A glycine sits in the middle of the helical face this minibinder is modelled against, and with the alanines around it, it makes a shallow patch with very little side chain to grip. The target is a TetR family transcriptional regulator from Actinomycetota, possibly just one domain of it.

Target sequence: MAVGRPREFDAEEVEGIAMKLFWEHGFDGVSVSDLTAATGVNRRSIYAEFGSKEQLFERVKRRYLAGPAGYTAEALARPTAREVAEAMVHGAAETASGDVQGCLLTRNDPGLAEFRDAAVRQLAHRFDEAVADGELSEVDTLLLARWIAAVCQGISIQARSGASCEELHAIADLALAGWPTP

Starting binder: SDDDDYSPETTALVEELLAVIRADLSAPERLAKALGVIKKRFGRDPVLVRIARRFLKIIIQASDQGASASDLRNILRRFIRFTRELRRRRQQ

Predicted starting complex, target first:
Amino acid sequence: MAVGRPREFDAEEVEGIAMKLFWEHGFDGVSVSDLTAATGVNRRSIYAEFGSKEQLFERVKRRYLAGPAGYTAEALARPTAREVAEAMVHGAAETASGDVQGCLLTRNDPGLAEFRDAAVRQLAHRFDEAVADGELSEVDTLLLARWIAAVCQGISIQARSGASCEELHAIADLALAGWPTP
Amino acid sequence: SDDDDYSPETTALVEELLAVIRADLSAPERLAKALGVIKKRFGRDPVLVRIARRFLKIIIQASDQGASASDLRNILRRFIRFTRELRRRRQQ
């Protein structure tokens, strides 16, 4: 996206505010009027910069992945499958227990189910690499990835239900006790 | 928070890597150049290089999928912290 807007507003600042609103309230819970009120940027300028609420949400999803969910890229790079899983579930606990409870990506907003399925397949692929390298014993890697995703999603829900950061990390530890052993 | 994440040394490395990741080059060429920067700064331990390569590949994919410079800086700071931690563990 080209930077070229007048000094009236900063597109990056608007995206950050929008991300927090969508994270707290979901896609359907945030109107363009809510965005104008929170940012101080008029409706015309928001449409001119972002196109639509839907297009703004697409940018927000990418920003969320780079910021609050940036731990997932780090997790996938970890040297062993066990460490990947640990980083995923504990990263989910840490992110879900911040200023905004839960995870943006666990909501029922449009397109998020497909996004979550793609994330599961990315994790499964990483586990496939570990099996191919002999680092992880032969297992159903898609099932293992779904299990880790289920734990992360459950952590997000528990955070929104009031579970403390300490409780969320304890849930992650308990789940990892079931990690397959050779 | 960790002040090392925003030190002048770290900021310079982030900007150097960002310039490489956004260069008008193929993804493999950008990966090779970014790995060169890592090898110069952190050494050539094959395990460290292999793991850094995996992380850098993910960052390049994020850039090609439209991640902003601000987003990429955030990921790169995580990457540098991760790489420093990995090097420390391997030197013990």
């Amino acid at each position: 996206m080209a930077v070229g807007r007048p000094r009236e507003f900063d597109a990056e600042e608007v995206e950050g505010i929008a991300m927090k609103l969508f994270w707290e309230h979901g896609f359907d819970g945030v109107s363009v009027s809510d965005l104008t009120a929170a940012t101080g940027v008029n409706r015309r300028s928001i449409y001119a910069e972002f196109g639509s609420k839907e297009q703004l949400f697409e940018r927000v999803k990418r920003r969320y992945l780079a910021g609050p969910a940036g731990y997932t890229a780090e997790a996938l790079a970890r040297p062993t499958a066990r460490e990947v899983a640990e980083a995923m579930v504990h990263g989910a606990a840490e992110t879900a227990s911040g200023d905004v409870q839960g995870c943006l990506l666990t909501r029922n907003d449009p397109g998020l189910a497909e996004f979550r399925d793609a994330a599961v397949r990315q994790l499964a692929h990483r586990f496939d690499e570990a099996v191919a390298d002999g680092e992880l014993s032969e297992v159903d890697t898609l099932l293992l990835a779904r299990w880790i995703a289920a734990v992360c999603q459950g952590i997000s829900i528990q955070a929104r239900s009031g579970a403390s950061c300490e409780e969320l990390h304890a849930i992650a530890d308990l789940a990892l006790a079931g990690w397959p052993t050779p | 928070s960790d002040d090392d994440d925003y030190s002048p040394e770290t900021t310079a490395l982030v900007e150097e890597l960002l310039a490489v990741i956004r260069a008008d080059l193929s993804a493999p060429e950008r990966l090779a150049k970014a790995l060169g920067v890592i090898k110069k700064r952190f050494g050539r331990d094959p395990v460290l290089v292999r793991i850094a390569r995996r992380f850098l590949k993910i960052i390049i994919q994020a850039s090609d999928q439209g991640a902003s410079a601000s987003d990429l800086r955030n990921i790169l700071r995580r990457f540098i912290r991760f790489t420093r931690e990995l090097r420390r563990r391997r030197q013990q």

All structures and binding outcomes here are computed predictions, with no experiment behind them.

That glycine is target G70, and the binder meets its surroundings with two helices. From helix 4, I51, F55 and I58 cover target A73, E74, L76, A77 and P79, while R54 forms a salt bridge with target E129. From helix 5, D71 and I75 rest on target A66, R78 lies over target G70, and F82 meets target E74, A77 and R78. Note that both chains have an R78. Each design is built on, and compared with, the best one so far, which I call the template.

## Design 1: R54E and S68Y

Predicted binding after R54E and S68Y is far worse than that of the template. Binder R54 normally leans on target A77 and R126 and pairs with E129, while S68, in a loop, only grazes target E12. The variant has no reliable pose. A glutamate facing target E129 could turn attraction into repulsion, but the tyrosine may share the blame.

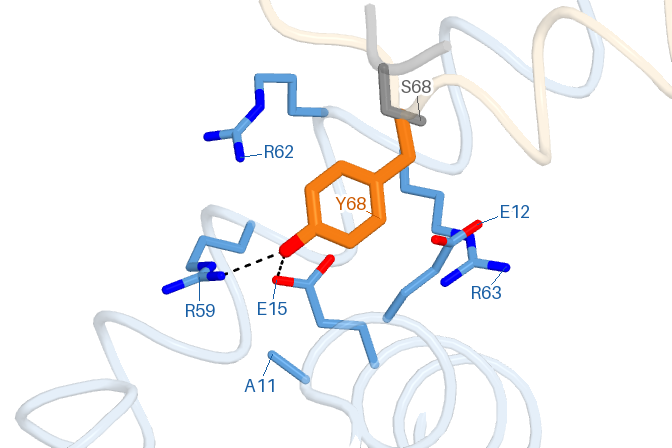
S68Y near target E12, R62 and R63, with the old side chain gray, the new one orange and target residues blue. These views use one predicted model apiece and draw its polar contacts as dashes; some don't hold up in repeat predictions, and the text doesn't count them.

## Design 2: I75R

I75R is predicted to underperform the template by a wide margin. The isoleucine on helix 5 sits against target A66, and with arginine there the binder cannot be placed with confidence. An alanine methyl offers nothing to offset a charge, so partly burying arginine is probably costly.

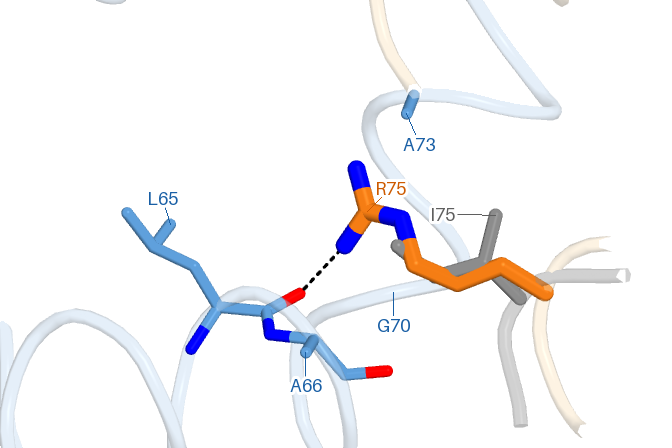
I75R beside target L65, A66, G70 and A73.

## Design 3: I75L

Here I75L raises predicted binding greatly. Leucine touches target A66 just as isoleucine does, but the neighbours shift. Binder R78 gains a salt bridge to target E74, and binder R54 trades its bridge to target E129 for a hydrogen bond to the backbone of target R78. Binder D71 and F82 lose touch with target R63 and A77, respectively.

Moving the branch one carbon outward may let the helix settle better on this flat surface. L75 is carried forward in the new template.

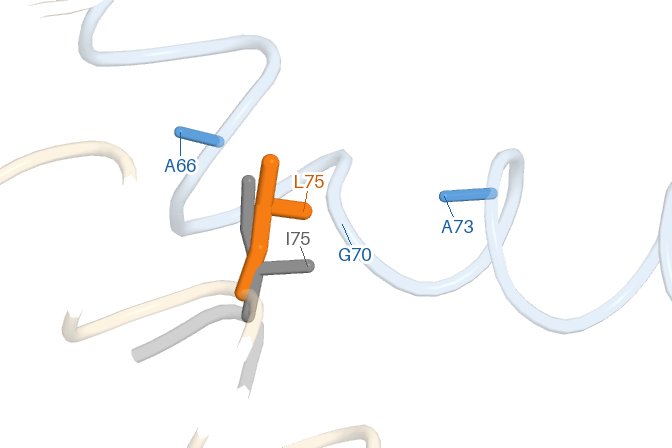
I75L with target A66, G70 and A73.

## Design 4: R54E and L75M

With R54E and L75M, the binder likely ranks far below the template in predicted binding. No dependable complex emerges. Glutamate cannot donate the hydrogen bond that R54 gives the backbone of target R78, and methionine brings a floppier chain to target A66. Either could be responsible.

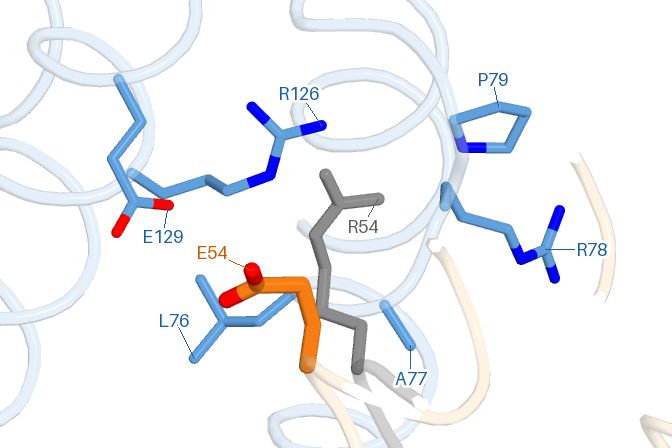
R54E among target A77, R78, R126 and E129.

## Design 5: L75Q

Modelled binding after L75Q is much worse than the template's, and the binder no longer finds a convincing position. Glutamine is roughly the size of leucine but ends in a polar amide. That suggests the spot against target A66 needs a nonpolar side chain as well as a suitable volume.

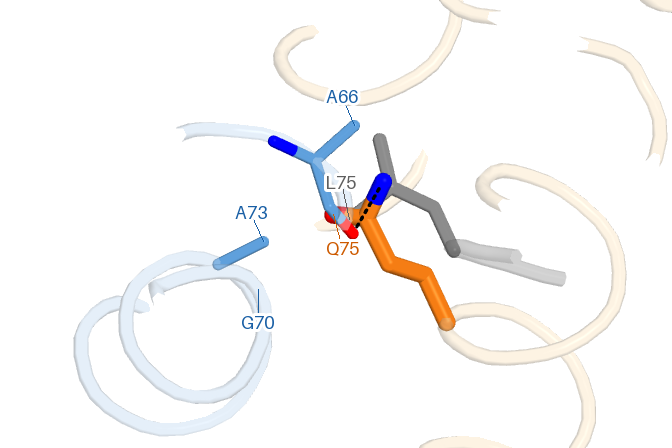
L75Q facing target A66, G70 and A73.

## Design 6: F55W

F55W falls far short of the template in the prediction. On helix 4, both rings contact target A73, E74 and A77. Elsewhere, binder D71 picks up target R63, and binder R78 loses target Y71. The larger indole may disturb how the helices sit, but these small contact changes hardly explain so large a drop.

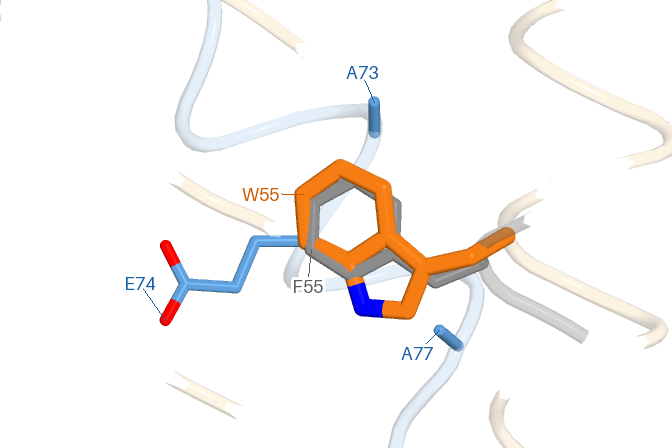
F55W against target A73, E74 and A77.

## Design 7: F82Y

Here F82Y keeps predicted binding about steady. Tyrosine lies against target E74 and R78 as phenylalanine does. These charged neighbours plausibly tolerate a hydroxyl, but it adds no new interaction, and the template keeps F82.

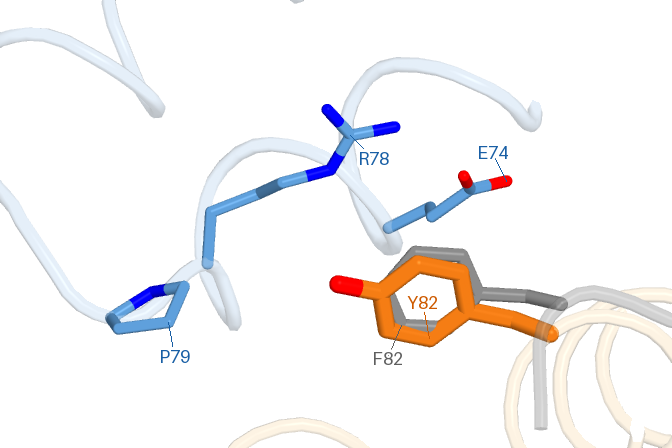
F82Y next to target E74, R78 and P79.

## Design 8: R89W

With R89W, the binder is expected to rank far below the template. R89, late in helix 5, sits near the like charge of target R78, so removing it looks helpful on paper. Yet the variant has no trustworthy pose. The contacts do not explain this, though a bulky ring may be a poor substitute for a soluble, helix-friendly arginine.

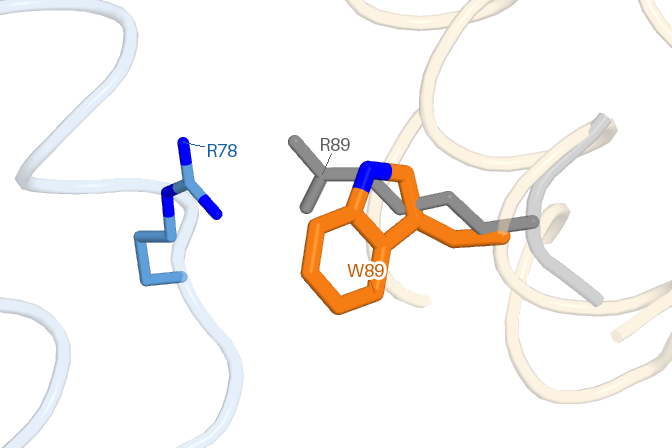
R89W near target R78, with the variant laid onto the template's pose.

## Design 9: R78N

Computed binding after R78N is far worse than that of the template. Binder R78 stretches across target G70 and Y71, hydrogen bonds to the backbone of G67 and forms a salt bridge with E74. With asparagine, the docking becomes uncertain. A short polar side chain probably cannot cover the surface that the target's glycine leaves open.

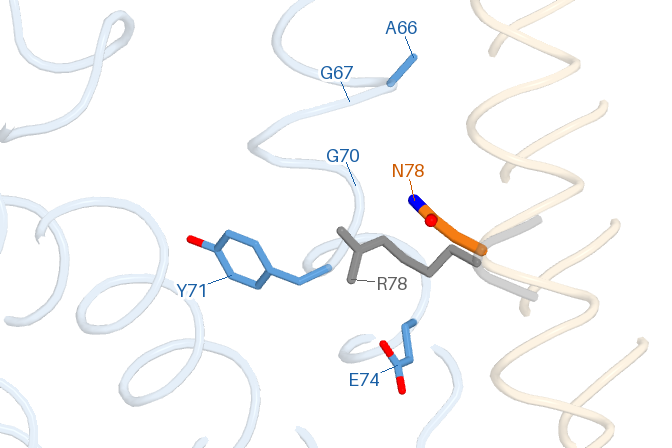
R78N over target G67, G70, Y71 and E74.

## Design 10: F55E

F55E heavily underperforms the template in predicted binding. It removes the ring covering target A73, E74 and A77, and no clear bound arrangement remains. The likely cost is twofold: nonpolar cover for the alanines is lost, and a negative charge arrives beside target E74.

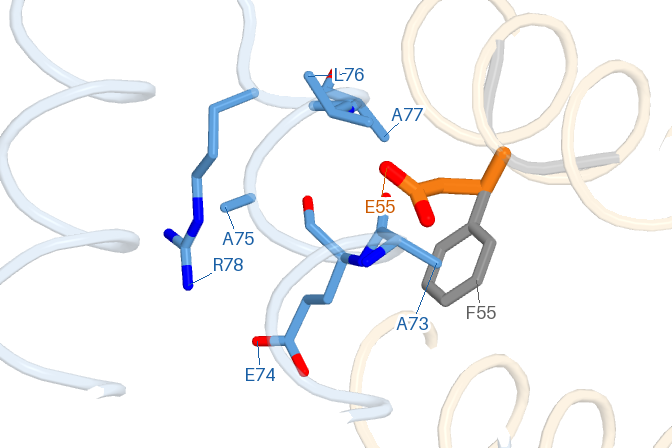
F55E overlaid on the template's pose, with target A73, E74, L76 and A77.

## Design 11: R54E and D71F

Here R54E and D71F lower predicted binding sharply. In the template, R54 touches target A77 and bonds to the backbone of target R78, while D71 rests on target A66. The variant cannot be positioned reliably. Every design containing R54E fares badly, which makes it suspect, but it never appears alone, so the effect of D71F stays unknown too.

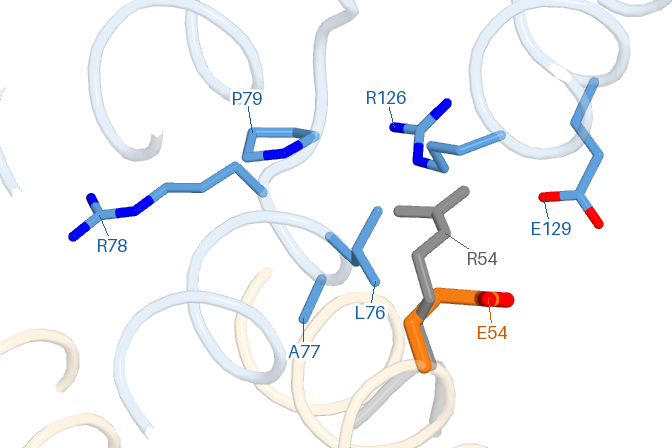
R54E overlaid on the template's pose, near target A77, R78, R126 and E129.

## Design 12: I51L and R89V

With I51L and R89V, the binder likely ranks below the template in modelled binding. I51 on helix 4 touches target A77 and P79, whereas leucine keeps only P79. Valine removes the like charge near target R78 but makes no lasting contact itself, and binder D71 gains target R63. The lost alanine contact could matter, as could valine's weak preference for helices.

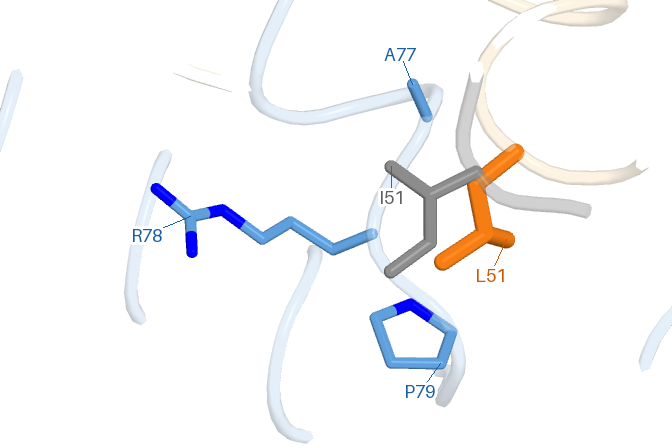
I51L beside target A77, R78 and P79.

## Design 13: D71E and L75A

Predicted binding after D71E and L75A is much poorer than the template's. Both original residues contact target A66, and changing them leaves no well-defined complex. Alanine probably opens a gap where leucine sits, although the longer acid at binder position 71 may also contribute.

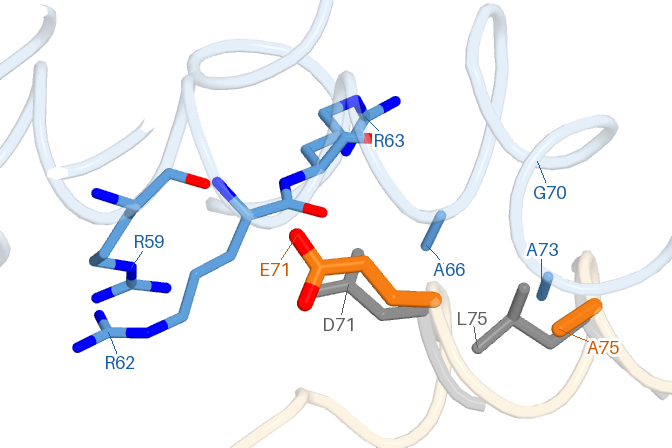
D71E and L75A overlaid on the template's pose, with target R62, R63, A66 and G70.

## Design 14: Q65D and L75I

The pair Q65D and L75I is predicted to trail the template by a long way. Binder position 65, on helix 4, only brushes target R62 before and after, and position 75 still meets target A66, so the contacts reveal little. Design 3 already isolates a strong preference for leucine over isoleucine, making that reversal the likelier cause.

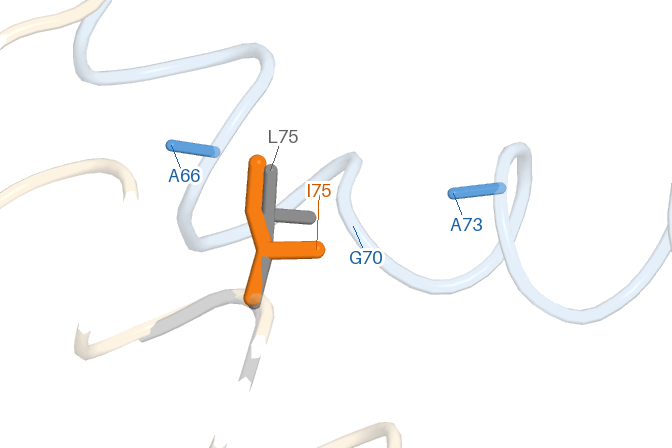
L75I with target A66, G70 and A73.

## Design 15: I51V

Here I51V raises predicted binding. Valine keeps both target A77 and P79 with one carbon fewer. Binder R54 regains its salt bridge to target E129 and binder D71 reaches target R63, while binder R78 gives up its hydrogen bond to the backbone of target G67. A smaller side chain may fit more easily against the target's loop. V51 joins L75 in the template.

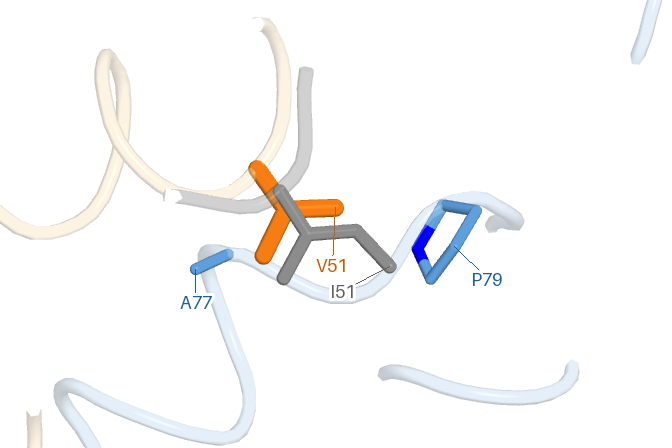
I51V against target A77 and P79.

## Design 16: G66E and F82W

With G66E and F82W, the binder is expected to rank far below the template. Tryptophan keeps the contacts with target E74 and R78 and adds a hydrogen bond to E74, and binder R78 recovers its bond to target G67. Binder position 66 merely skims target R62 either way.

The added bonds do not account for a loss. The binder's loop may need glycine's backbone freedom, or the indole may be too bulky.

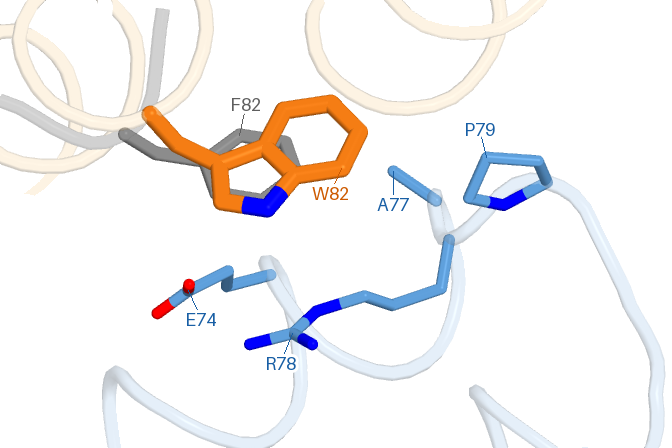
F82W among target E74, A77, R78 and P79.

## Design 17: V51S and S70H

Predicted binding after V51S and S70H is better than that of the template. S51 exchanges valine's nonpolar contacts with target A77 and P79 for a hydrogen bond to the A77 backbone. On helix 5, H70 does the reverse, resting against target E12 where serine makes a hydrogen bond.

Binder F82 and L86 gain contacts with target A77 and P79, respectively, although binder E85 comes near the like charge of target E74. Helix 5 may be settling closer to the target's loop. Neither mutation can take sole credit, and both enter the template.

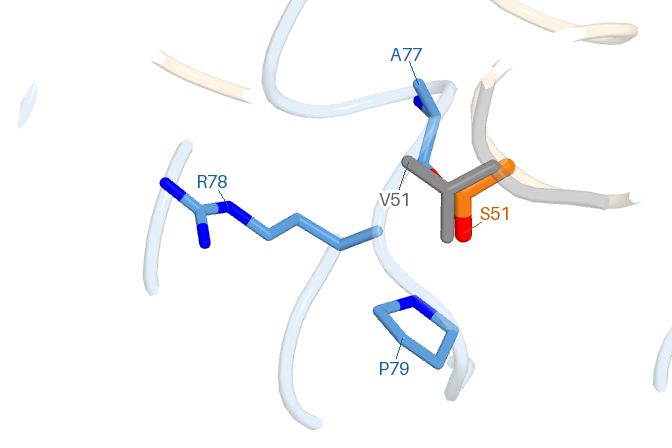
V51S beside target A77, R78 and P79.

## Design 18: R78L

R78L roughly matches the template in predicted binding. Leucine still covers target G70 and E74 but loses the Y71 contact and the salt bridge, while binder H70 gains a hydrogen bond to target E12. Set beside R78N, this suggests that much of arginine's contribution comes from its hydrocarbon stem. The template keeps R78.

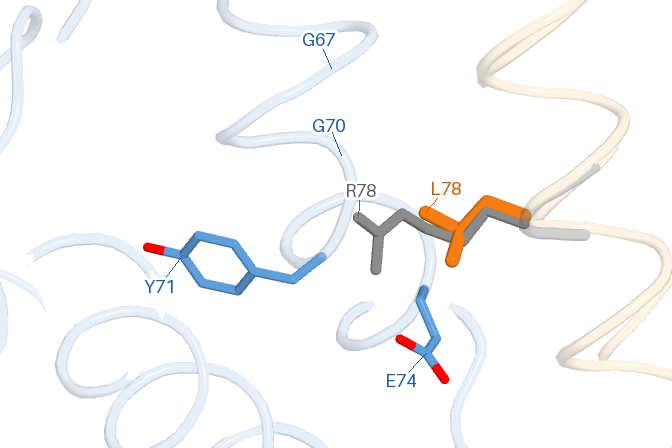
R78L over target G67, G70, Y71 and E74.

## What the predictions favor

The best overall is design 17, which carries I51S, S70H and I75L relative to the start. It has a confidently modelled interface and is predicted to bind far better than the starting binder.

Final sequence: SDDDDYSPETTALVEELLAVIRADLSAPERLAKALGVIKKRFGRDPVLVRSARRFLKIIIQASDQGASAHDLRNLLRRFIRFTRELRRRRQQ

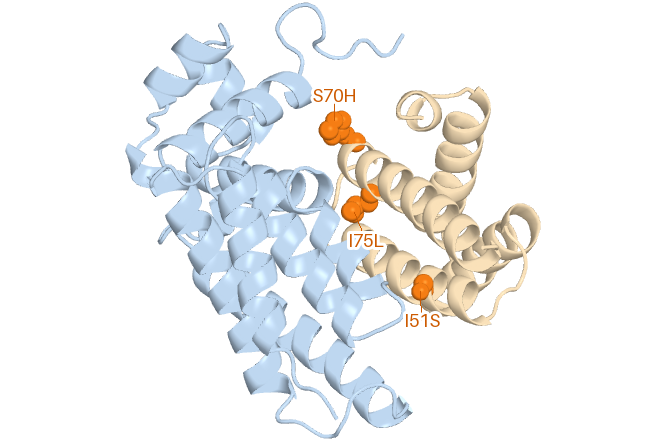
The whole final complex, with the target pale blue, the binder pale orange and side chains that differ from the start as orange spheres.

The predictions favor closely fitted nonpolar cover for the target's glycine and alanines. At binder position 75, against target A66, that means leucine, with isoleucine, glutamine and arginine all far behind. Position 55 favors phenylalanine over target A73 and A77. Position 78 appears to need enough hydrocarbon to cover target G70, which arginine or leucine supplies, and position 82 accepts phenylalanine or tyrosine.

Toward the edges, the better designs have a small residue at binder position 51, either valine or, together with H70 near target E12, a serine that bonds to the target's backbone. They also retain binder R54 near target E129, though its value is never isolated.

The mutations to avoid on this evidence are polar or charged residues at binder position 75, glutamate at 55, asparagine at 78, and tryptophan at 55 or 89. R54E, G66E and F82W also deserve caution, although each is seen only alongside another mutation.